The target is a DUF4145 domain-containing protein from Pseudomonadota.

Target sequence: MATIVAGCPRCSVERMTFDIAAFHLIFVEHRWQHHYEAYSICRKCNSGTIFAIKNKADRRTEDVNENISRISYDITELFDMKGYVSLKNVGCVKPPEFLPPPIRSAFDEGAKCISAGCWNAAATMFRMALDLATRPLLPPEGTTGINRRTRRDLGMRLPWLFDHGKLPEALRELSAAIHQDGNDGAHQGTLTKADALDLLDFTEALLTRLFTEPERLRLAAERRATRRAAE

Starting nanobody, numbered sequentially along the chain: QVQLQESGGGLVQPGGSLRLSCAASGRIYGFYTMSWFRQAPGKEREFVATAVSIGGNTFYADSVQGRFTVSRDNAKNTVYLQMNSLKPEDTAVYYCAIRVLTDSYEWYDYWGQGTQVTVSS

This is the structural model for those sequences.
């Protein structure tokens, strides 16, 4: 059996030797780079892990790819480790770029909960991300024309923000994922997968419009300004 | 740790203009708002305008909408308040405030010392 050295995600031992029981070719990139999933067995804990690997640009990897079932030596130096397959990573949505760290943390926890099938927990974390992101869009406390419930309750806040032009109108239909009642998803236990996915869609779209798009435009403008100064 | 310095206040005639500045020093990273408040003698402090650090959003009190403009210079960590068509009712001490999202997921406020604006014949 081929072997590979990696950290074991099951027993947490670093630099552990794994016996590769099976390779599965997923696709070939650029006609030369083979991407495999490799079912591997930790020599310490005897648990299975599926590593995602791709061959390096090295002539030796051509022979490895052709004879992969017959190899009985360490291939660690011939492949790049992309990671490992786990339930918490399968279908895990990446956060939008350029999020403030607390908001990114809340989104990441929500996405992990989606991958684990924890719909109420996911919804709670997405509501937290939305609350943190939208609160500074309100007038400061003490301002007339907005009541306390609208400030506190995400379900009342979002319609107010749309009506006052603080959020893009194109997102209003998706905002239906936030109901005016029942914001405590973890306590109620009533949310479905569809409800959590609707919240994910809205949360991702809103955070992209508030953080990702403006920062990308700013960076692009900086690159243009830097080129002109150098010319 | 955050320090705010207002400037640009003074005496101006009705219908005149002033530009206030608020420079922030110290460590300001990520997501915050910079706001203007004002307090006239014998009155409560009231909101005037806000600029959000990311996304370019701004907010105005109804009493100043269309007359005041808030803007930011991110390179200088400075917010400006352009005040046009000034009225005697705009006479107040104007305070700069910054609201920061903390590592504890809470919003915290820092306040400046204020600058006097007087609109008088």
């Amino acid at each position: 059996m081929a072997t590979i050295v990696a950290g074991c995600p099951r027993c947490s031992v670093e630099r552990m030797t794994f016996d590769i029981a099976a390779f599965h070719l997923i696709f070939v990139e650029h006609r030369w780079q083979h991407h495999y999933e490799a079912y591997s067995i930790c020599r310490k804990c005897n648990s299975g892990t599926i590593f995602a690997i791709k061959n390096k640009a090295d002539r030796r990897t051509e022979d490895v790819n052709e004879n992969i079932s017959r190899i009985s030596y360490d291939i660690t130096e011939l492949f790049d480790m992309k990671g490992y397959v786990s339930l918490k990573n399968v279908g895990c949505v990446k956060p939008p770029e350029f999020l403030p760290p607390p908001i990114r943390s809340a989104f990441d926890e929500g996405a992990k909960c989606i991958s684990a099938g924890c719909w109420n927990a996911a919804a709670t974390m997405f509501r937290m991300a939305l609350d943190l992101a939208t609160r500074p869009l309100l007038p400061p406390e003490g301002t007339t024309g907005i009541n306390r419930r609208t400030r506190r309750d995400l379900g009342m806040r979002l319609p107010w923000l749309f009506d006052h032009g603080k959020l893009p109108e194109a997102l209003r239909e998706l905002s239906a994922a936030i109901h005016q009642d029942g914001n405590d998803g973890a306590h109620q236990g009533t949310l479905t997968k569809a409800d959590a996915l609707d919240l994910l869609d809205f949360t991702e779209a809103l955070l992209t419009r508030l953080f990702t798009e403006p920062e990308r435009l700013r960076l692009a403008a900086e690159r243009r300004a830097t080129r002109r100064a150098a010319e | 740790q955050v320090q705010l310095q207002e400037s640009g206040g003074g005496l101006v005639q009705p219908g005149g203009s002033l530009r206030l500045s608020c420079a922030a020093s110290g460590r300001i990273y990520g997501f915050y708002t910079m706001s203007w408040f004002r307090q006239a003698p014998g009155k409560e402090r009231e909101f005037v305008a806000t600029a959000v650090s990311i996304g370019g959003n701004t907010f105005y009190a109804d009493s100043v909408q269309g007359r005041f403009t808030v803007s930011r210079d991110n390179a200088k960590n400075t917010v400006y308040l352009q005040m046009n068509s000034l009225k005697p009712e705009d006479t107040a001490v104007y305070y700069c405030a910054i609201r920061v999202l903390t590592d504890s997921y809470e919003w915290y406020d820092y306040w400046g010392q204020g600058t006097q604006v007087t609109v008088s014949s």

All the structures and binding outcomes we discuss come from computation, and none has been measured.

## Round 1

We begin with F31->I/I54->S/T58->P/Y105->F. In our template, the best design so far, F31 of CDR1 nestles among target P100, I103, P136 and F211. In CDR2, I54 leans on target F211 and T58 grazes target K166. Y105 of CDR3 lies against target P102 and M128 and hydrogen-bonds to target S105.

The combination is computed to be strongly unfavorable, so the template stays. No reliable bound arrangement emerges. Losing an aromatic ring and a hydrogen-bonding hydroxyl could both matter, but we cannot separate the four mutations.

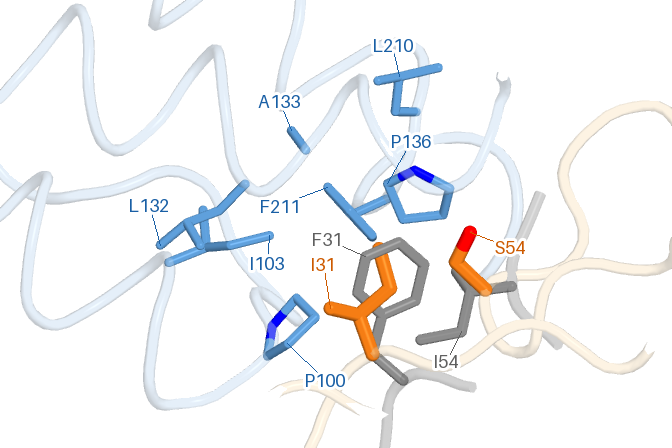
F31->I and I54->S, with old side chains in gray, new ones in orange, and target residues including I103, P136 and F211 in blue. Each close-up shows one of several predicted models, with close polar atoms joined by dashes; the discussion ignores those that don't recur across predictions.

## Round 2

V52->L lengthens a CDR2 side chain that only brushes target P136.

This is computed to be neutral, and we keep valine. Leucine skims target P136 and L210, while binder N57 picks up target P214. Position 52 presumably remains too loosely engaged for the extra carbon to matter.

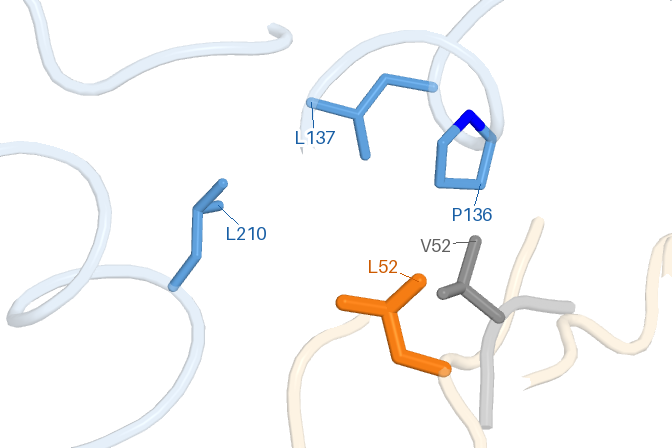
V52->L beside target P136, L137 and L210.

## Round 3

Now consider F31->W/R99->N/T102->Y/Y105->D. Binder F31 and Y105 have the contacts we just saw. In CDR3, R99 lightly touches target P140 and E141, and T102 grazes target P102.

The computed effect is strongly unfavorable. The variant has no dependable placement on the target. Tryptophan may crowd position 31, and aspartate may be too short and wrongly charged for 105, though neither is tested alone.

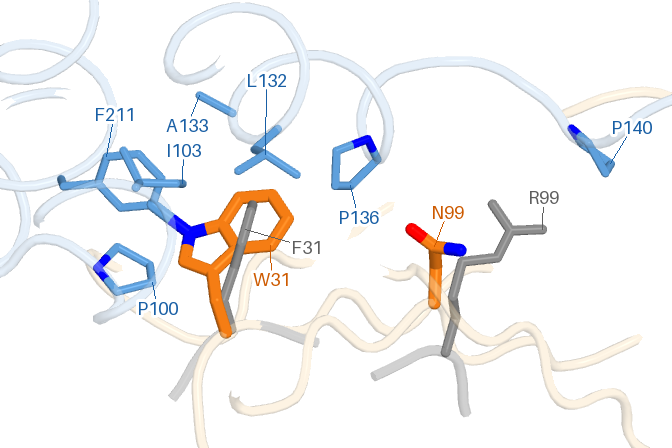
F31->W and R99->N with target P100, I103, P136, P140 and F211.

## Round 4

Next comes T33->W/L101->Y/Y105->V/W107->Y. T33 in CDR1 rests on target P136. In CDR3, L101 and Y105 share target P102, and W107 covers target R135 and P136.

Together these are computed to be unfavorable. The bound geometry is uncertain, so contacts cannot tell us why. Resizing four packed side chains at once may simply spoil the fit.

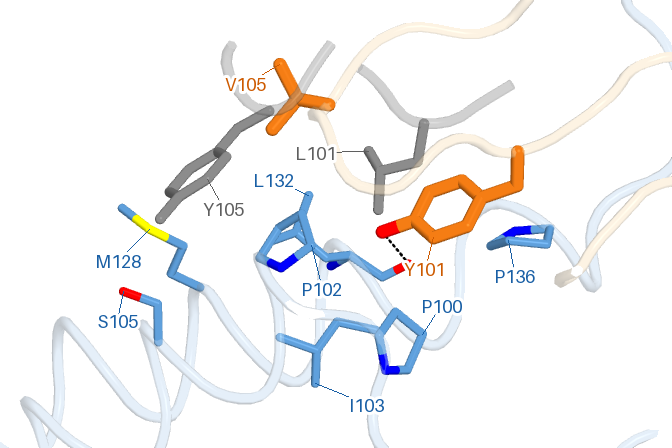
Y105->V and L101->Y near target P102, I103, S105 and M128.

## Round 5

In I28->L/F31->L/T33->A/R99->E, the CDR1 residue I28 has no lasting target contact. Binder F31 and T33 both meet target P136, and binder R99 sits at the fringe, by target P140.

This set is computed to be very unfavorable, with no trustworthy pose. One plausible reading is that the smaller side chains at 31 and 33 leave target P136 poorly covered.

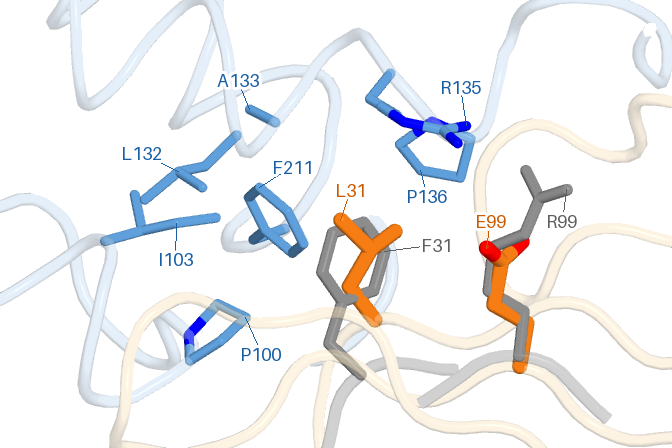
F31->L and R99->E with target P100, I103, R135, P136 and F211.

## Round 6

F31->P/T33->A/R99->E/Y108->P revisits the binder residues around target P136 and P140, and adds CDR3's Y108, which makes no persistent contact.

The result is computed to be strongly unfavorable, and the complex is again poorly defined. Besides removing aromatic rings, the prolines restrict the backbone and might distort the loops.

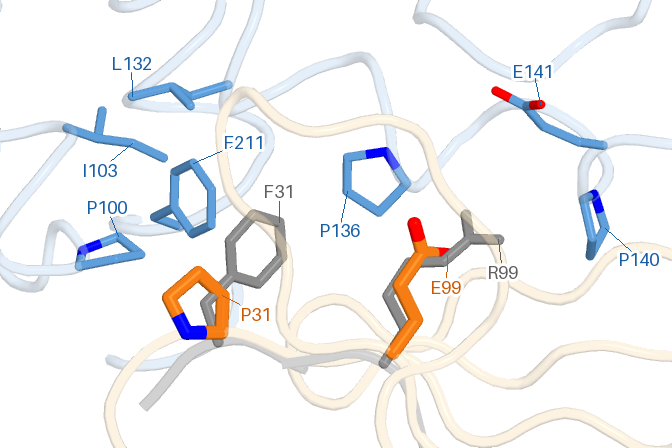
F31->P and R99->E overlaid on the template's pose, with target P100, P136, P140, E141 and F211.

## Round 7

Take F31->G/T102->S. Binder F31 fills the space between target P100, I103, P136 and F211, whereas binder T102 only just reaches target P102.

The pair is computed to be unfavorable. We get no clear pose. Deleting the ring seems the likelier cause, since it gives up far more nonpolar contact, but serine may contribute.

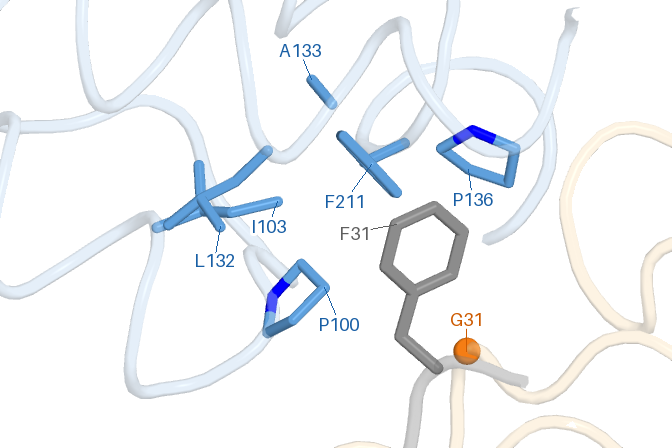
F31->G overlaid on the template's pose, among target P100, I103, P136 and F211.

## Round 8

G55->T/F59->H takes us to CDR2. G55 lies at the edge of target L210 and P214, and F59 presses against target L137 and K166.

These mutations are computed to be unfavorable, leaving the starting nanobody as our template. Without a reliable pose we can only speculate: histidine may be too polar for this patch, or the loop may need glycine's flexibility.

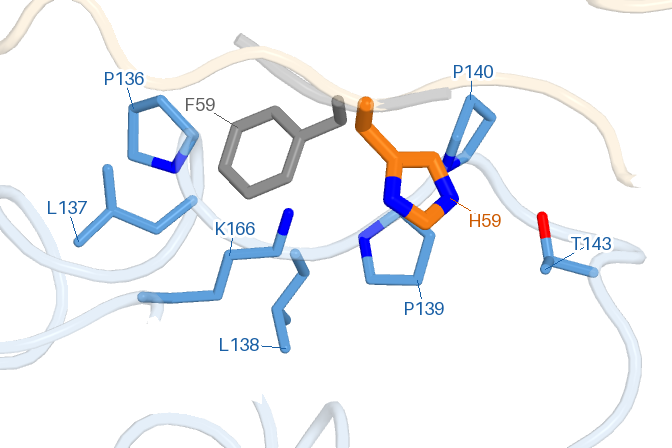
F59->H beside target L137, L138, P139, P140 and K166.

## Round 9

Y105->R replaces the CDR3 tyrosine that contacts target P102 and M128 and hydrogen-bonds to target S105.

The mutation is computed to be favorable and enters the template. Arginine keeps those contacts, adds target A106 and L132, and forms a salt bridge with target E109. Elsewhere, binder F59 gains target L138 and binder L101 gains target I103. Because this mutation stands alone, we can credit it. Arginine probably suits the site because its long stem lies along nonpolar residues while its positive tip reaches the glutamate.

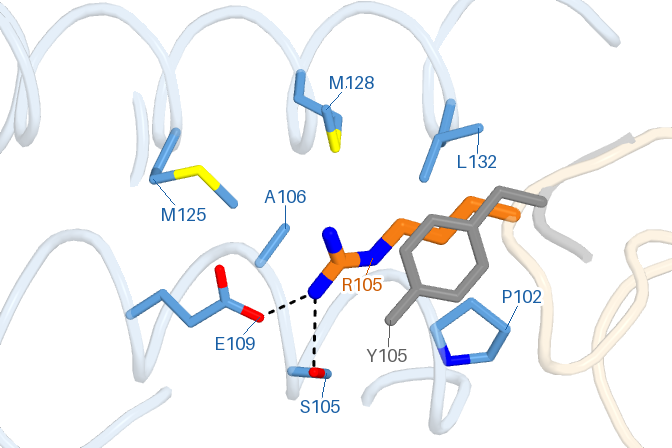
Y105->R with target P102, S105, A106, E109, M128 and L132.

## Round 10

On that template we have N57->F/D109->L. N57 in CDR2 touches target L137, and D109 in CDR3 has no regular partner on the target.

This pair is computed to be strongly favorable, and both mutations carry forward. Binder F57 spans target L137 and K166. Binder Y29 now meets target P101 and P102, and binder I54 adds target L210, although binder R105 lets go of target P102.

A nonpolar side chain probably matches leucine and the carbon stem of lysine better than asparagine does. Binder L109 still makes no steady contact, but it could influence the shape of CDR3, so the credit stays with the pair.

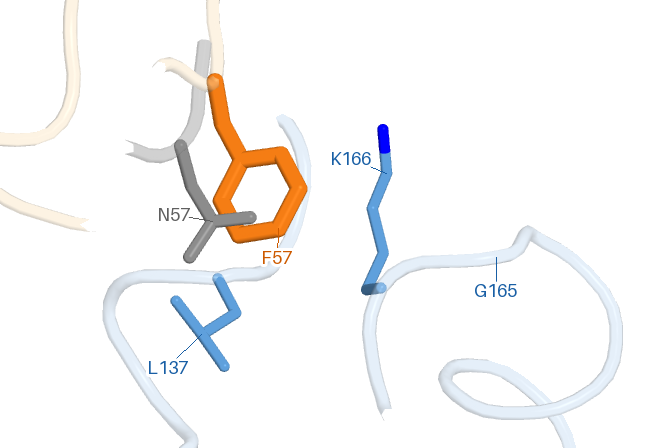
N57->F next to target L137, G165 and K166.

## Round 11

Now for F31->Y/I54->W. In the current template, F31 contacts target P100, I103, A133, P136 and F211, while I54 sits against target L210 and F211.

The change is computed to be strongly unfavorable and is dropped. The nanobody shifts. Its Y31 hydrogen-bonds to the backbone of target F98 and retains only P100 of its former partners, while its W54 lies on target P136 and F211. Binder Y29 loses both target prolines and binder F57 loses target L137, though binder F37 and L101 gain target P140 and P100, respectively. Perhaps the bulky tryptophan displaces residue 31 from its seat.

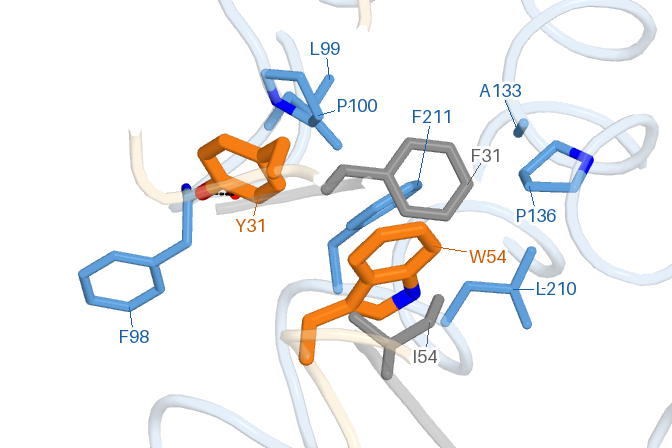
F31->Y and I54->W with target F98, P100, P136, L210 and F211.

## Round 12

I54->V/F57->G/F59->Y/L101->F alters four contacting residues. Binder I54 meets target L210 and F211, and F57 meets target L137 and K166. Binder F59 covers target L138 through P140 plus K166, and L101 touches target P102, I103 and L132.

Here the computed outcome is very unfavorable, and the template holds. No convincing pose appears. Valine and glycine probably surrender packing, while the two larger residues may fit poorly.

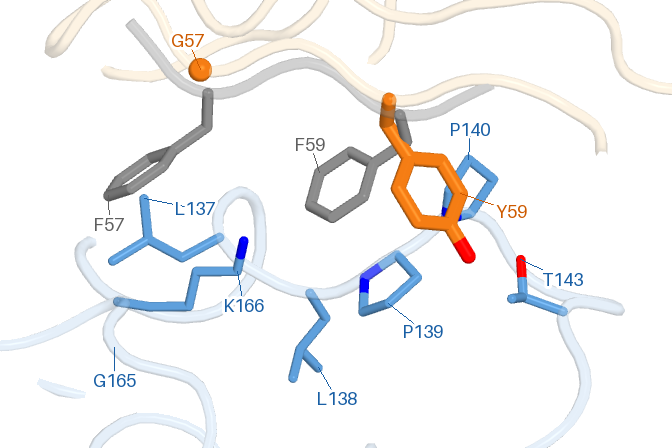
F59->Y and F57->G overlaid on the template's pose, near target L137, P139, P140 and K166.

## Round 13

In V52->L/R105->G, binder V52 has only glancing contact with target P136 and L137. Binder R105 engages target S105, A106, E109, M128 and L132.

This variant is computed to be strongly unfavorable and is set aside. It cannot be placed with confidence. Since V52->L alone is neutral on the starting template, suspicion falls on glycine, which removes the arginine's salt bridge, hydrogen bond and packing together.

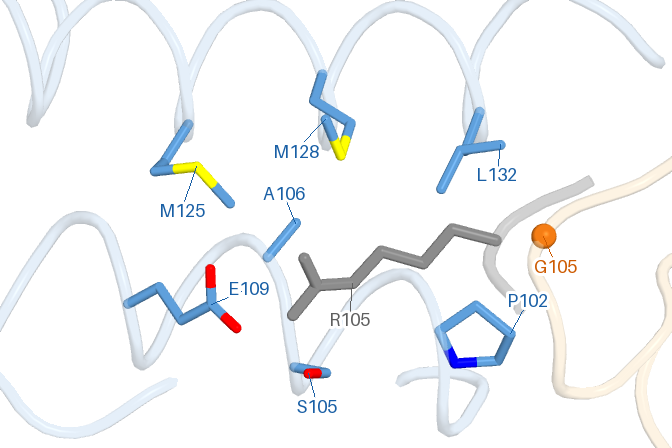
R105->G with target S105, A106, E109, M128 and L132.

## Round 14

T58->I changes a CDR2 residue that has no sustained contact with the target.

It is computed to make essentially no difference, so the template keeps threonine. Isoleucine does not engage the target either, which is probably why.

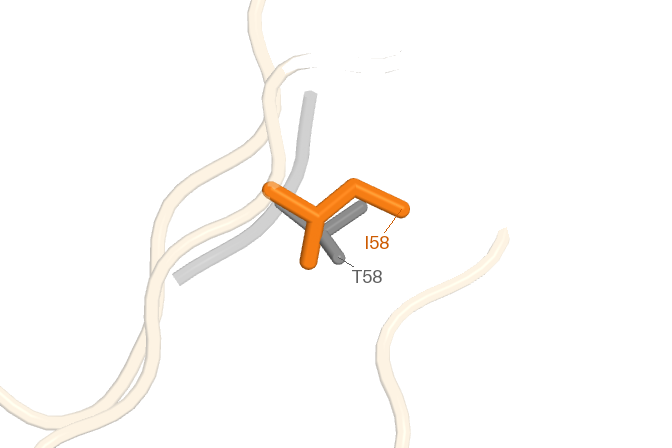
T58->I, with no target residue near enough to draw.

## Round 15

Consider F31->Y/Y32->N/F57->I/T58->I. Binder F31 occupies its site around target I103 and P136, and binder F57 touches target L137 and K166. Neither Y32 in CDR1 nor T58 in CDR2 has a stable contact.

The set is computed to be favorable, and all four mutations join the template. Binder Y31 preserves the phenylalanine's packing and adds a hydrogen bond to the backbone of target A133. Binder I57 keeps target L137 but gives up K166, while binder N32 and I58 stay out of contact.

The new hydrogen bond is an attractive explanation, although no variant isolates it. Tyrosine can evidently fit at 31, which points toward I54->W as the trouble in round 11.

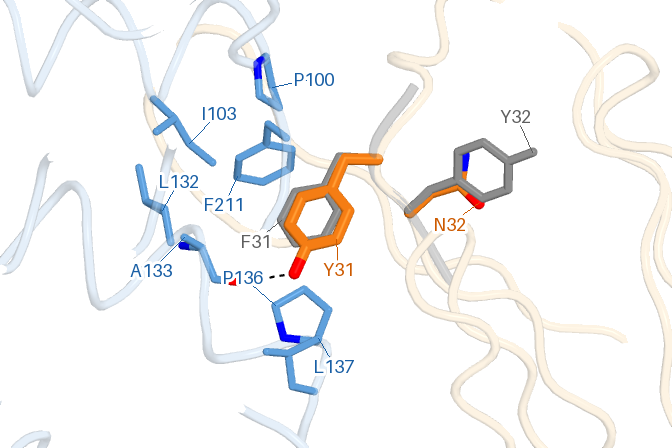
F31->Y and Y32->N with target P100, I103, A133, P136 and F211.

## What the target asks of a binder

Best design overall: QVQLQESGGGLVQPGGSLRLSCAASGRIYGYNTMSWFRQAPGKEREFVATAVSIGGIIFYADSVQGRFTVSRDNAKNTVYLQMNSLKPEDTAVYYCAIRVLTDSREWYLYWGQGTQVTVSS

It carries F31->Y/Y32->N/N57->I/T58->I/Y105->R/D109->L and is computed to be far more favorable than the start, with a confidently predicted interface.

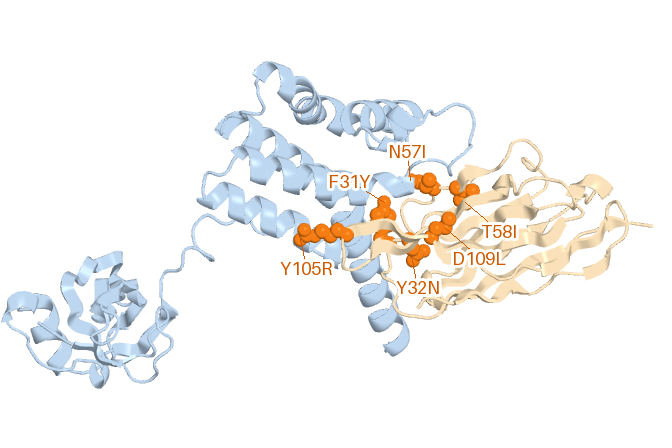
The final complex, with the target in pale blue, the binder in pale orange, and side chains that differ from the start as orange spheres.

The predictions favor broad nonpolar packing over the target's helices and prolines, with a few well-placed polar groups. At binder position 105 they favor arginine, reaching target S105 and E109. At 31 they favor phenylalanine or tyrosine, whose hydroxyl can meet the backbone of target A133.

In CDR2 they favor hydrophobic residues: isoleucine at 54 against target L210 and F211, isoleucine or phenylalanine at 57 against target L137, and phenylalanine at 59 along target L137 through P140. Binder Y29, L101 and W107 extend the packing, and W107 also hydrogen-bonds to the backbone of target L132.

The predictions disfavor variants that shrink 31 or 105, put tryptophan at 31 or 54, strip 57 to glycine, or make 59 more polar. Those warnings all come from combined mutations, so we should hold each more loosely than the case for arginine at 105.